The binder covers a surface made mostly of loops on its target, a DUF992 domain-containing protein. Hydrophobic side chains, exposed backbone and positively charged residues all lie within this patch, and a three-helix minibinder rests against it.

Target sequence: MMSPARFVLCGCLLVATNAAYADEGKFLQSFKGNFAGKGAVQVTTEAPTVSVSCTFKSDSTSSSLSLDGNCRGLILMSRAISAHLKTSGTRYSGVYVGSRTGPAQLNGSRSGNAINLAIRWAKPVNGNSVSQLTVEKKGTDGILLTVTDHDPKTGKNVVTSRIDLKRT

Starting binder: MTEEEEIYNELKDYIENKGLTLKQLKIYFKAVQKYHKDFIENNPKLSKKKRKEQKRKLKYFKKAEKILLEIGAQ

Co-folded model of the target and the binder:
């Protein structure tokens, strides 16, 4: 005859297992929706910073995140960009699309509210084969996207893209 | 208003009100032209429609650079 205590222990084990997946899935769910905002972009590390206006659609599952956006800059230039990520725990991998060098590999991990990713370019960008992408959740309604490149002429890291998005 | 007039007005606004110089705008236009050339070259599996769109954008930014040079000659 099985005791009630045995059912309680089994229930607790199942809850503990689901809590690990729910934590990352809950974080990813916080990105879902439509977002719009403004940013500042340098096409190269030597080019001037120009303002952009962007819209993004974000969707997620318990283990994936897609960010699909369109940005307009100087002289109404329109540029589609996207990041499609999969996760195992807090580790992330995926593809960045919209680069002049073709699709790029994304790899990294989440720390706090930020997903920190290396972008591995198919061909060098500003003399570098790797750049950094940060996808940060800012409260319930915000997303901050930052790209940092290494400037080979100065030896400095330069933020070449900063896009501040709000839920619409 | 024509496309050329719209480009002229936006460039004048950037120079007069947003602190960009003719030199900086030349660098910008060369960078965007290279972007579109490289995009076409590095994405050989683009559909015909998407390739034509990239070529149209390249042509558009070459036109914008011509207008910028005319502003600089004034």
């Amino acid at each position: 005859m099985m005791s009630p205590a045995r059912f309680v222990l089994c229930g607790c084990l199942l809850v503990a297992t689901n809590a690990a997946y729910a934590d990352e899935g809950k974080f990813l769910q916080s990105f879902k929706g439509n977002f719009a905002g403004k940013g500042a972009v340098q096409v190269t590390t030597e080019a001037p910073t120009v303002s952009v206006s962007c819209t993004f659609k974000s969707d997620s599952t318990s283990s994936s995140l897609s960010l699909d956006g369109n940005c307009r800059g100087l002289i109404l230039m329109s540029r589609a960009i996207s990041a499609h990520l999969k996760t195992s725990g807090t580790r992330y991998s995926g593809v960045y699309v919209g680069s002049r060098t073709g699709p790029a590999q994304l790899n990294g991990s989440r720390s706090g509210n930020a997903i920190n990713l290396a972008i591995r370019w198919a061909k060098p960008v500003n003399g570098n084969s790797v750049s950094q992408l940060t996808v940060e959740k800012k409260g319930t309604d915000g997303i901050l996207l930052t790209v940092t490149d290494h400037d080979p002429k100065t030896g400095k890291n330069v933020v070449t893209s900063r896009i501040d998005l709000k839920r619409t | 208003m024509t496309e050329e007039e719209e480009i002229y007005n936006e460039l004048k606004d950037y120079i007069e009100n947003k602190g960009l110089t003719l030199k900086q705008l030349k660098i910008y236009f060369k960078a965007v032209q290279k972007y579109h050339k490289d995009f076409i070259e590095n994405n050989p599996k683009l559909s015909k429609k998407k390739r034509k769109e990239q070529k149209r954008k390249l042509k558009y930014f070459k036109k914008a650079e011509k207008i910028l040079l005319e502003i600089g000659a004034q």

All structures and binding outcomes here come from computation, with nothing measured at the bench. Each variant is compared with the parent, the best design up to that point.

## Variant 1

What is the predicted binding outcome of Y28F?

Result: No meaningful shift. On helix 2, phenylalanine keeps tyrosine's contacts with target V43, P48, V50 and L74 and adds M77, perhaps offsetting the lost hydrogen bond to the L74 backbone. The parent stays.

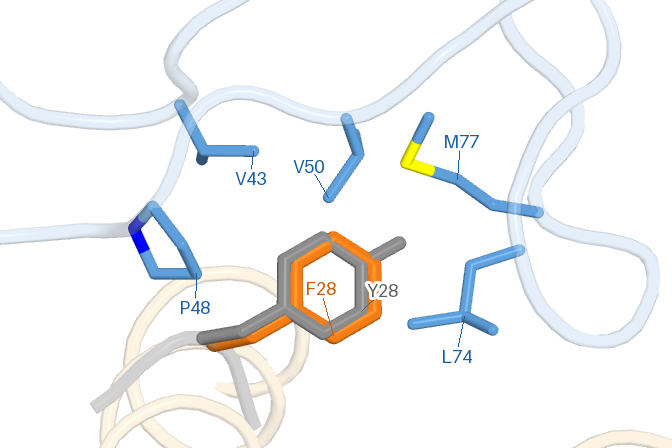
Y28F, with the old side chain gray, the new one orange, and target V43, P48, V50, L74 and M77 blue. These views use one predicted model apiece and draw its polar contacts as dashes; the text counts only contacts that most of the models share.

## Variant 2

How should E10R rank against the parent?

Result: Level with it in predicted binding, so E10 stays. On helix 1, glutamate touches target L74 and I75 and hydrogen-bonds to the I75 backbone, whereas arginine only grazes L76. Binder Y14 picks up the I75 contacts, which may compensate.

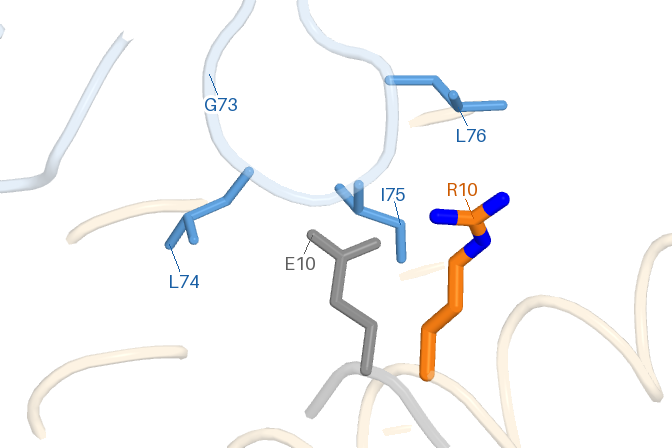
E10R beside target L74, I75 and L76.

## Variant 3

Is the binder improved by L11V/Y35R/Y60W?

Result: It appears not; the prediction is about the same, and none is kept. The shorter V11 loses target I75. R35 gives up hydrogen bonds to target R79 and G98 and brings like charge near R79. W60 trades a backbone hydrogen bond to target I75 for contact with L76. The contacts do not explain why these losses cost so little.

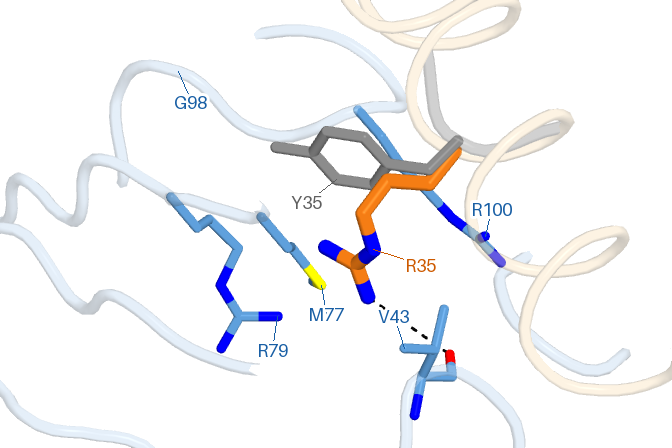
Y35R among target V43, R79, G98 and R100.

## Variant 4

What does Q54E do to predicted binding?

Result: It improves it. Glutamine on helix 3 has no lasting target contact, but the similarly sized glutamate forms a salt bridge with target R79. That charge pairing is the likely reason, and E54 is carried forward.

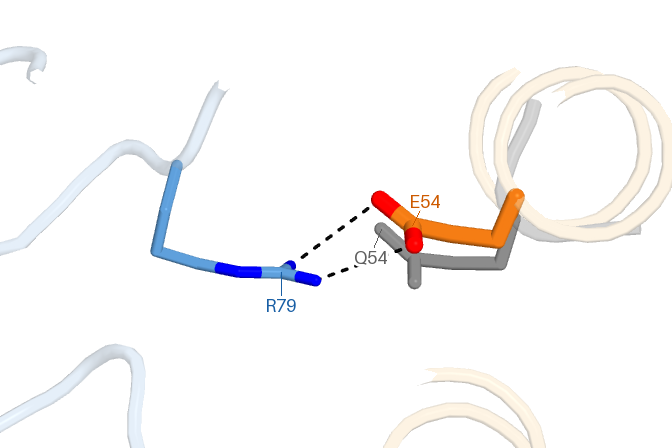
Q54E beside target R79.

## Variant 5

Where should Y28F/H36R/F39Y rank?

Result: Below the parent in the prediction, so all are dropped. Along helix 2, F28 loses its hydrogen bond to target L74, R36 bonds to the target's S78 backbone instead of R79, and Y39 loses contact with target S99. No single mutation can be blamed.

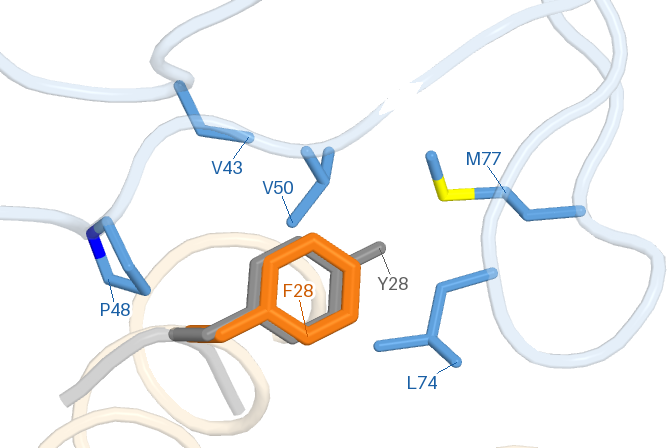
Y28F against target V43, P48, V50 and L74.

## Variant 6

Does F61M improve the binder?

Result: It appears so; predicted binding is better, and M61 is kept. Both side chains reach from helix 3 to target I75 and M77. Flexible methionine may fit more easily than a rigid ring, though the contacts alone do not show why.

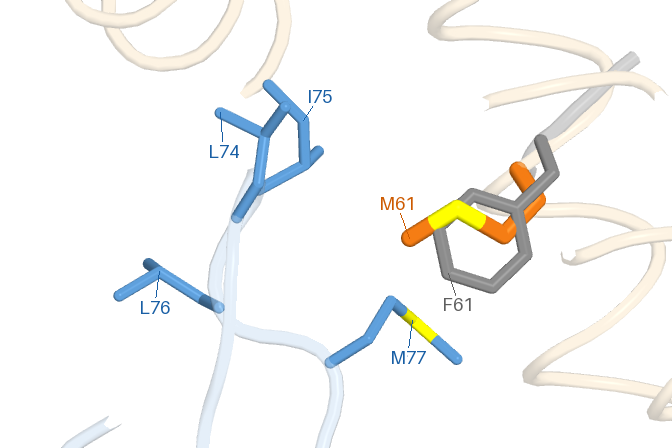
F61M near target I75 and M77.

## Variant 7

What outcome is expected for F29E?

Result: No meaningful shift, so F29 stays. Glutamate on helix 2 gives up the ring's contact with target I75. Binder Y28 now touches I75, possibly covering the loss.

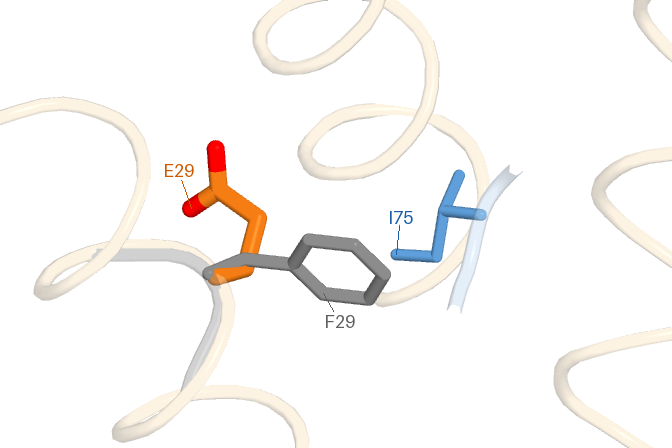
F29E beside target I75.

## Variant 8

How should E10D/H36Q/F39R compare with the parent?

Result: Level in modelled binding, and the parent stands. D10 keeps the backbone hydrogen bond to target I75 but loses L74, while Q36 only skims target M77, which histidine rests against. R39 replaces aromatic packing with hydrogen bonds to the target's S99 and R100 backbone, but sits near positive R79. Gains and losses may cancel.

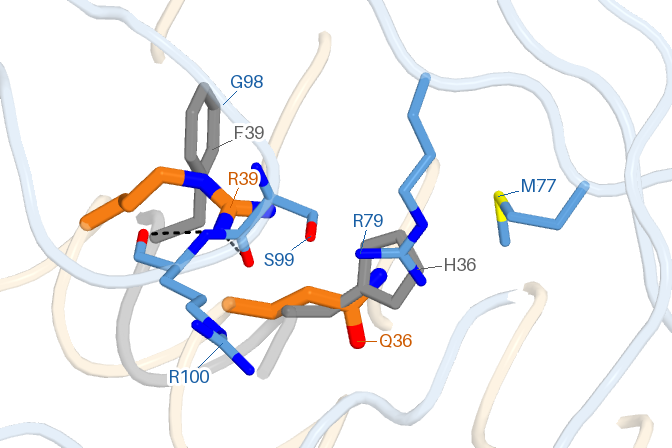
F39R and H36Q with target M77, R79, S99 and R100.

## Variant 9

Is the binder improved by L11Q?

Result: It appears not; predicted binding worsens, and L11 stays. Glutamine on helix 1 still touches target I75, while binder A64 loses its contact there. A polar amide probably suits this hydrophobic neighbour less well than leucine does.

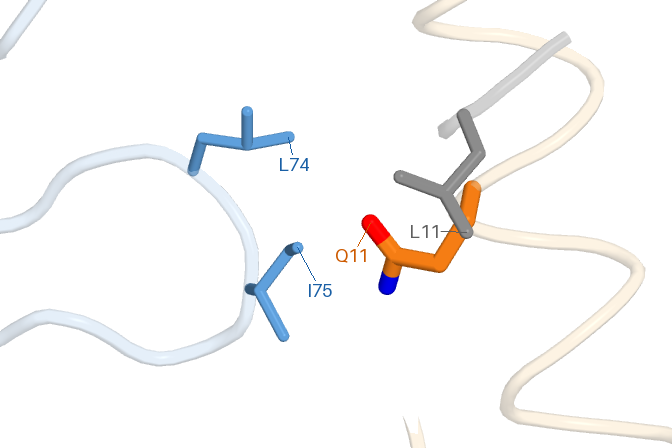
L11Q next to target L74 and I75.

## Variant 10

What is the computed outcome of L11H?

Result: A reduction, so leucine is retained. Histidine keeps target I75, bonds to its backbone and reaches L74. However, binder I7 loses I75, and binder E10 loses both L74 and its own bond to I75. The new contacts may displace more useful ones.

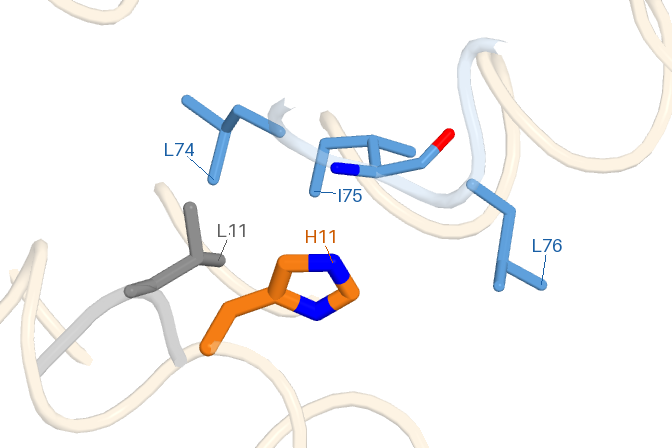
L11H with target L74, I75 and L76.

## Variant 11

How should Y28F rank against the present parent, which carries E54 and M61?

Result: Below it in predicted binding, so Y28 stays. Both rings touch target V43, P48, V50 and L74, and neither shows a hydrogen bond here, leaving the drop unexplained. The same mutation is neutral in variant 1, so its effect seems to depend on the background.

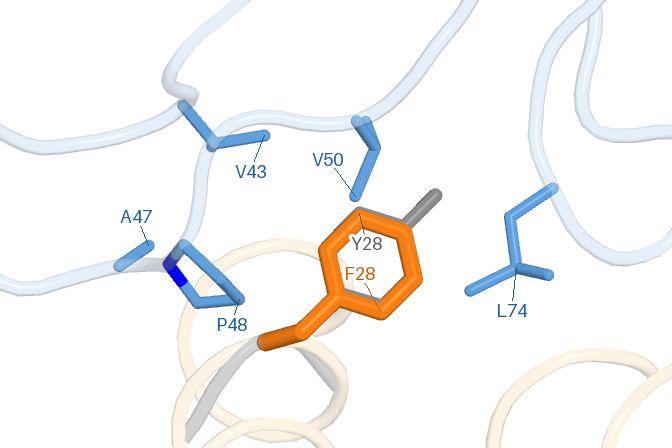
Y28F among target V43, A47, P48, V50 and L74.

## Variant 12

Does H36Q alone improve the binder?

Result: By the prediction, yes, and Q36 joins the parent. Histidine lies against target M77, whereas glutamine hydrogen-bonds to target R79. Its neutral amide offers arginine an acceptor, a plausible source of the gain. That bond is absent in variant 8, where other mutations accompany Q36.

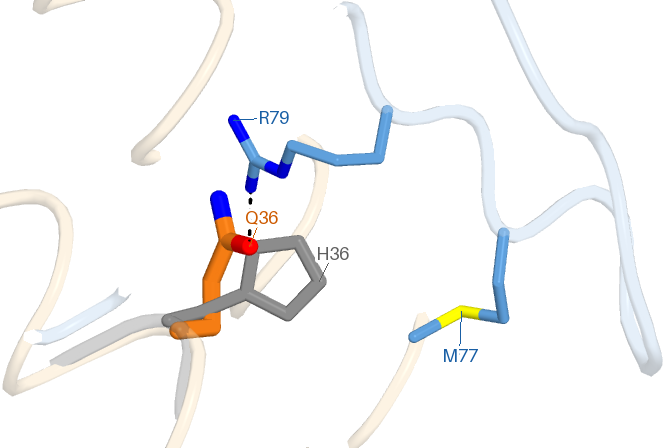
H36Q beside target M77 and R79.

## Variant 13

What does N43Q do to modelled binding?

Result: Nothing meaningful, and N43 remains. In this binder loop, either amide hydrogen-bonds to the backbone of target S99. Binder P44 gains contact with target P103, without evident benefit.

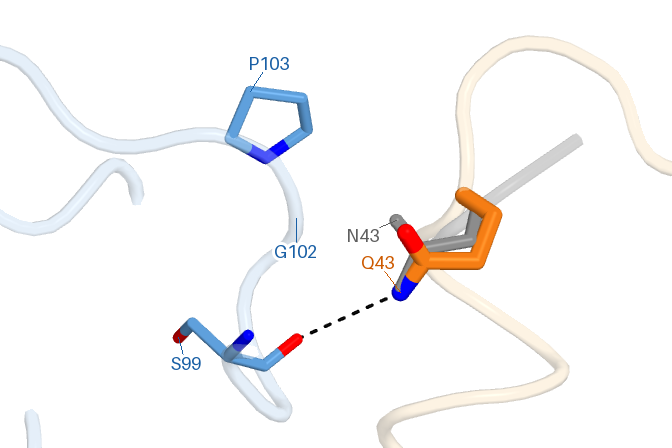
N43Q near target S99, G102 and P103.

## Variant 14

Where should Y14A/F29L/K57Y rank?

Result: Above the parent in predicted binding, and all are carried forward. A14 largely lets go of target L74, while L29 maintains contact with target I75. On helix 3, Y57 rests on target M77 and S78, replacing a lysine that bonds to the S78 backbone but lies near R79. Relief of charge repulsion may contribute, though K57Y is not tested alone.

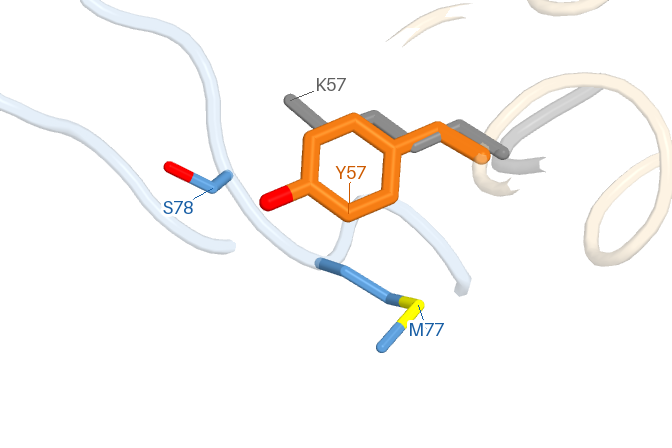
K57Y against target M77 and S78.

## Variant 15

Is the binder improved by the reversal L29F?

Result: It appears not; computed binding worsens, so L29 stays. Both residues touch target I75, but with phenylalanine, binder Y28 loses target V43, and target M77 meets binder M61 instead of Y60. The ring may disturb nearby packing. This isolates leucine as helpful in the present background.

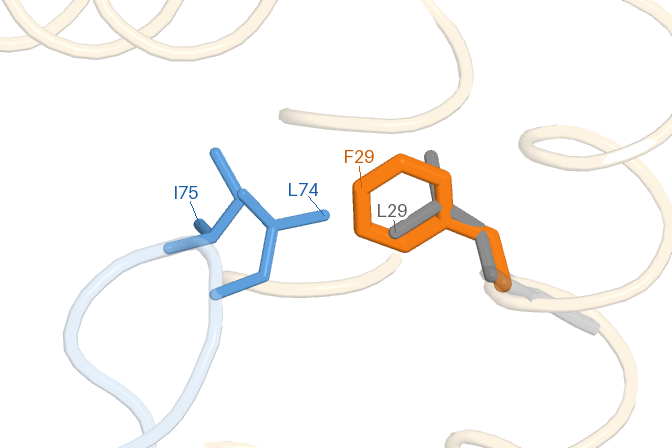
L29F beside target L74 and I75.

## Variant 16

What binding outcome is predicted for E10D?

Result: A reduction, and E10 is kept. Aspartate preserves the charge but only brushes target L74, I75 and L76, losing the I75 backbone bond. Being one carbon shorter may matter in this parent, although aspartate does make that bond in variant 8.

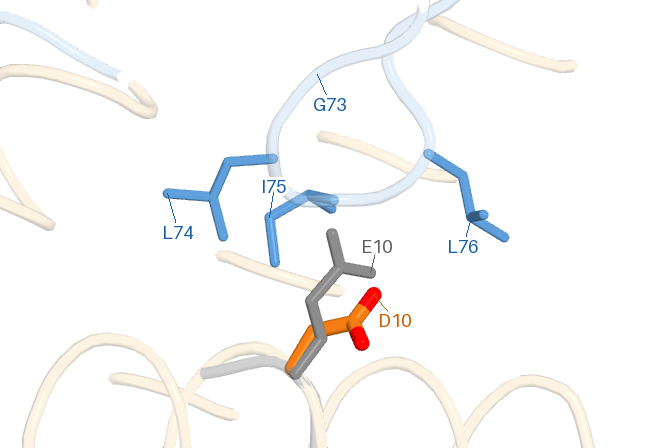
E10D alongside target L74, I75 and L76.

## Variant 17

How should E10N/F39Y/N42D rank against the parent?

Result: Far below it in predicted binding, so none is kept. N10 bonds to the target's L74 backbone but loses I75, and Y39 loses close packing with target R79 and G98. D42 gains a salt bridge with target K123 while giving up R100 and T101. Binder Y28 and N43 also lose hydrogen bonds, and binder D38 its salt bridge. These widespread losses cannot be assigned to one mutation.

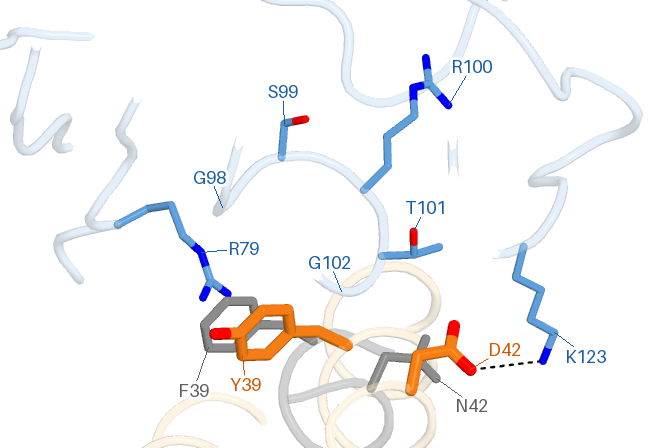
N42D and F39Y with target R79, G98, R100, T101 and K123.

## The best design

Variant 14 is the best overall, combining Y14A/F29L/H36Q/Q54E/K57Y/F61M. It is predicted to bind far better than the start, and its interface is modelled with confidence.

Final sequence: MTEEEEIYNELKDAIENKGLTLKQLKIYLKAVQKYQKDFIENNPKLSKKKRKEEKRYLKYMKKAEKILLEIGAQ

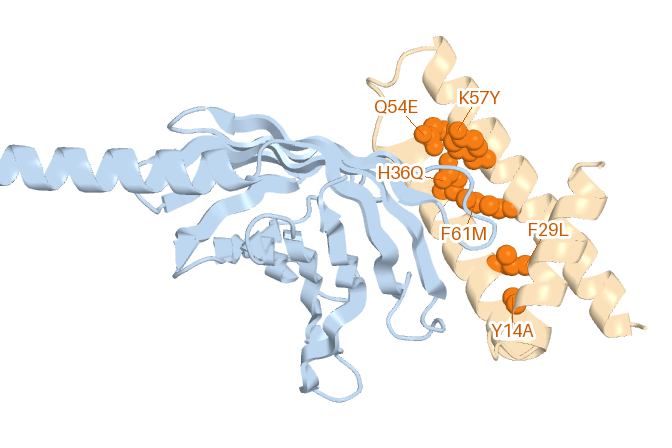
The final complex, with the target pale blue, the binder pale orange and side chains that differ from the start as orange spheres.

## What does this target want from a binder?

Around target L74, I75 and M77, the predictions favor well-fitted hydrophobic side chains: leucine at binder positions 11 and 29, with Y57 and Y60 alongside. Methionine is preferred to phenylalanine at 61, although it has no steady target contact in the final design. Binder E10 supplies a long polar side chain that reaches the I75 backbone, and Y28 lays its ring across target V43, P48, V50 and L74.

At target R79, the predictions favor an acid at binder position 54 and a neutral amide at 36. Along target G98 to T101, the best design keeps its aromatic Y35 and F39, a salt bridge from D38, and backbone hydrogen bonds from N42 and N43.

The predictions argue against polar residues at binder position 11 and, in the improved backgrounds, against shortening E10, removing the Y28 hydroxyl or restoring F29. None of the variants that add arginine ranks above its parent, and a new hydrogen bond or salt bridge is best judged together with the contacts lost around it.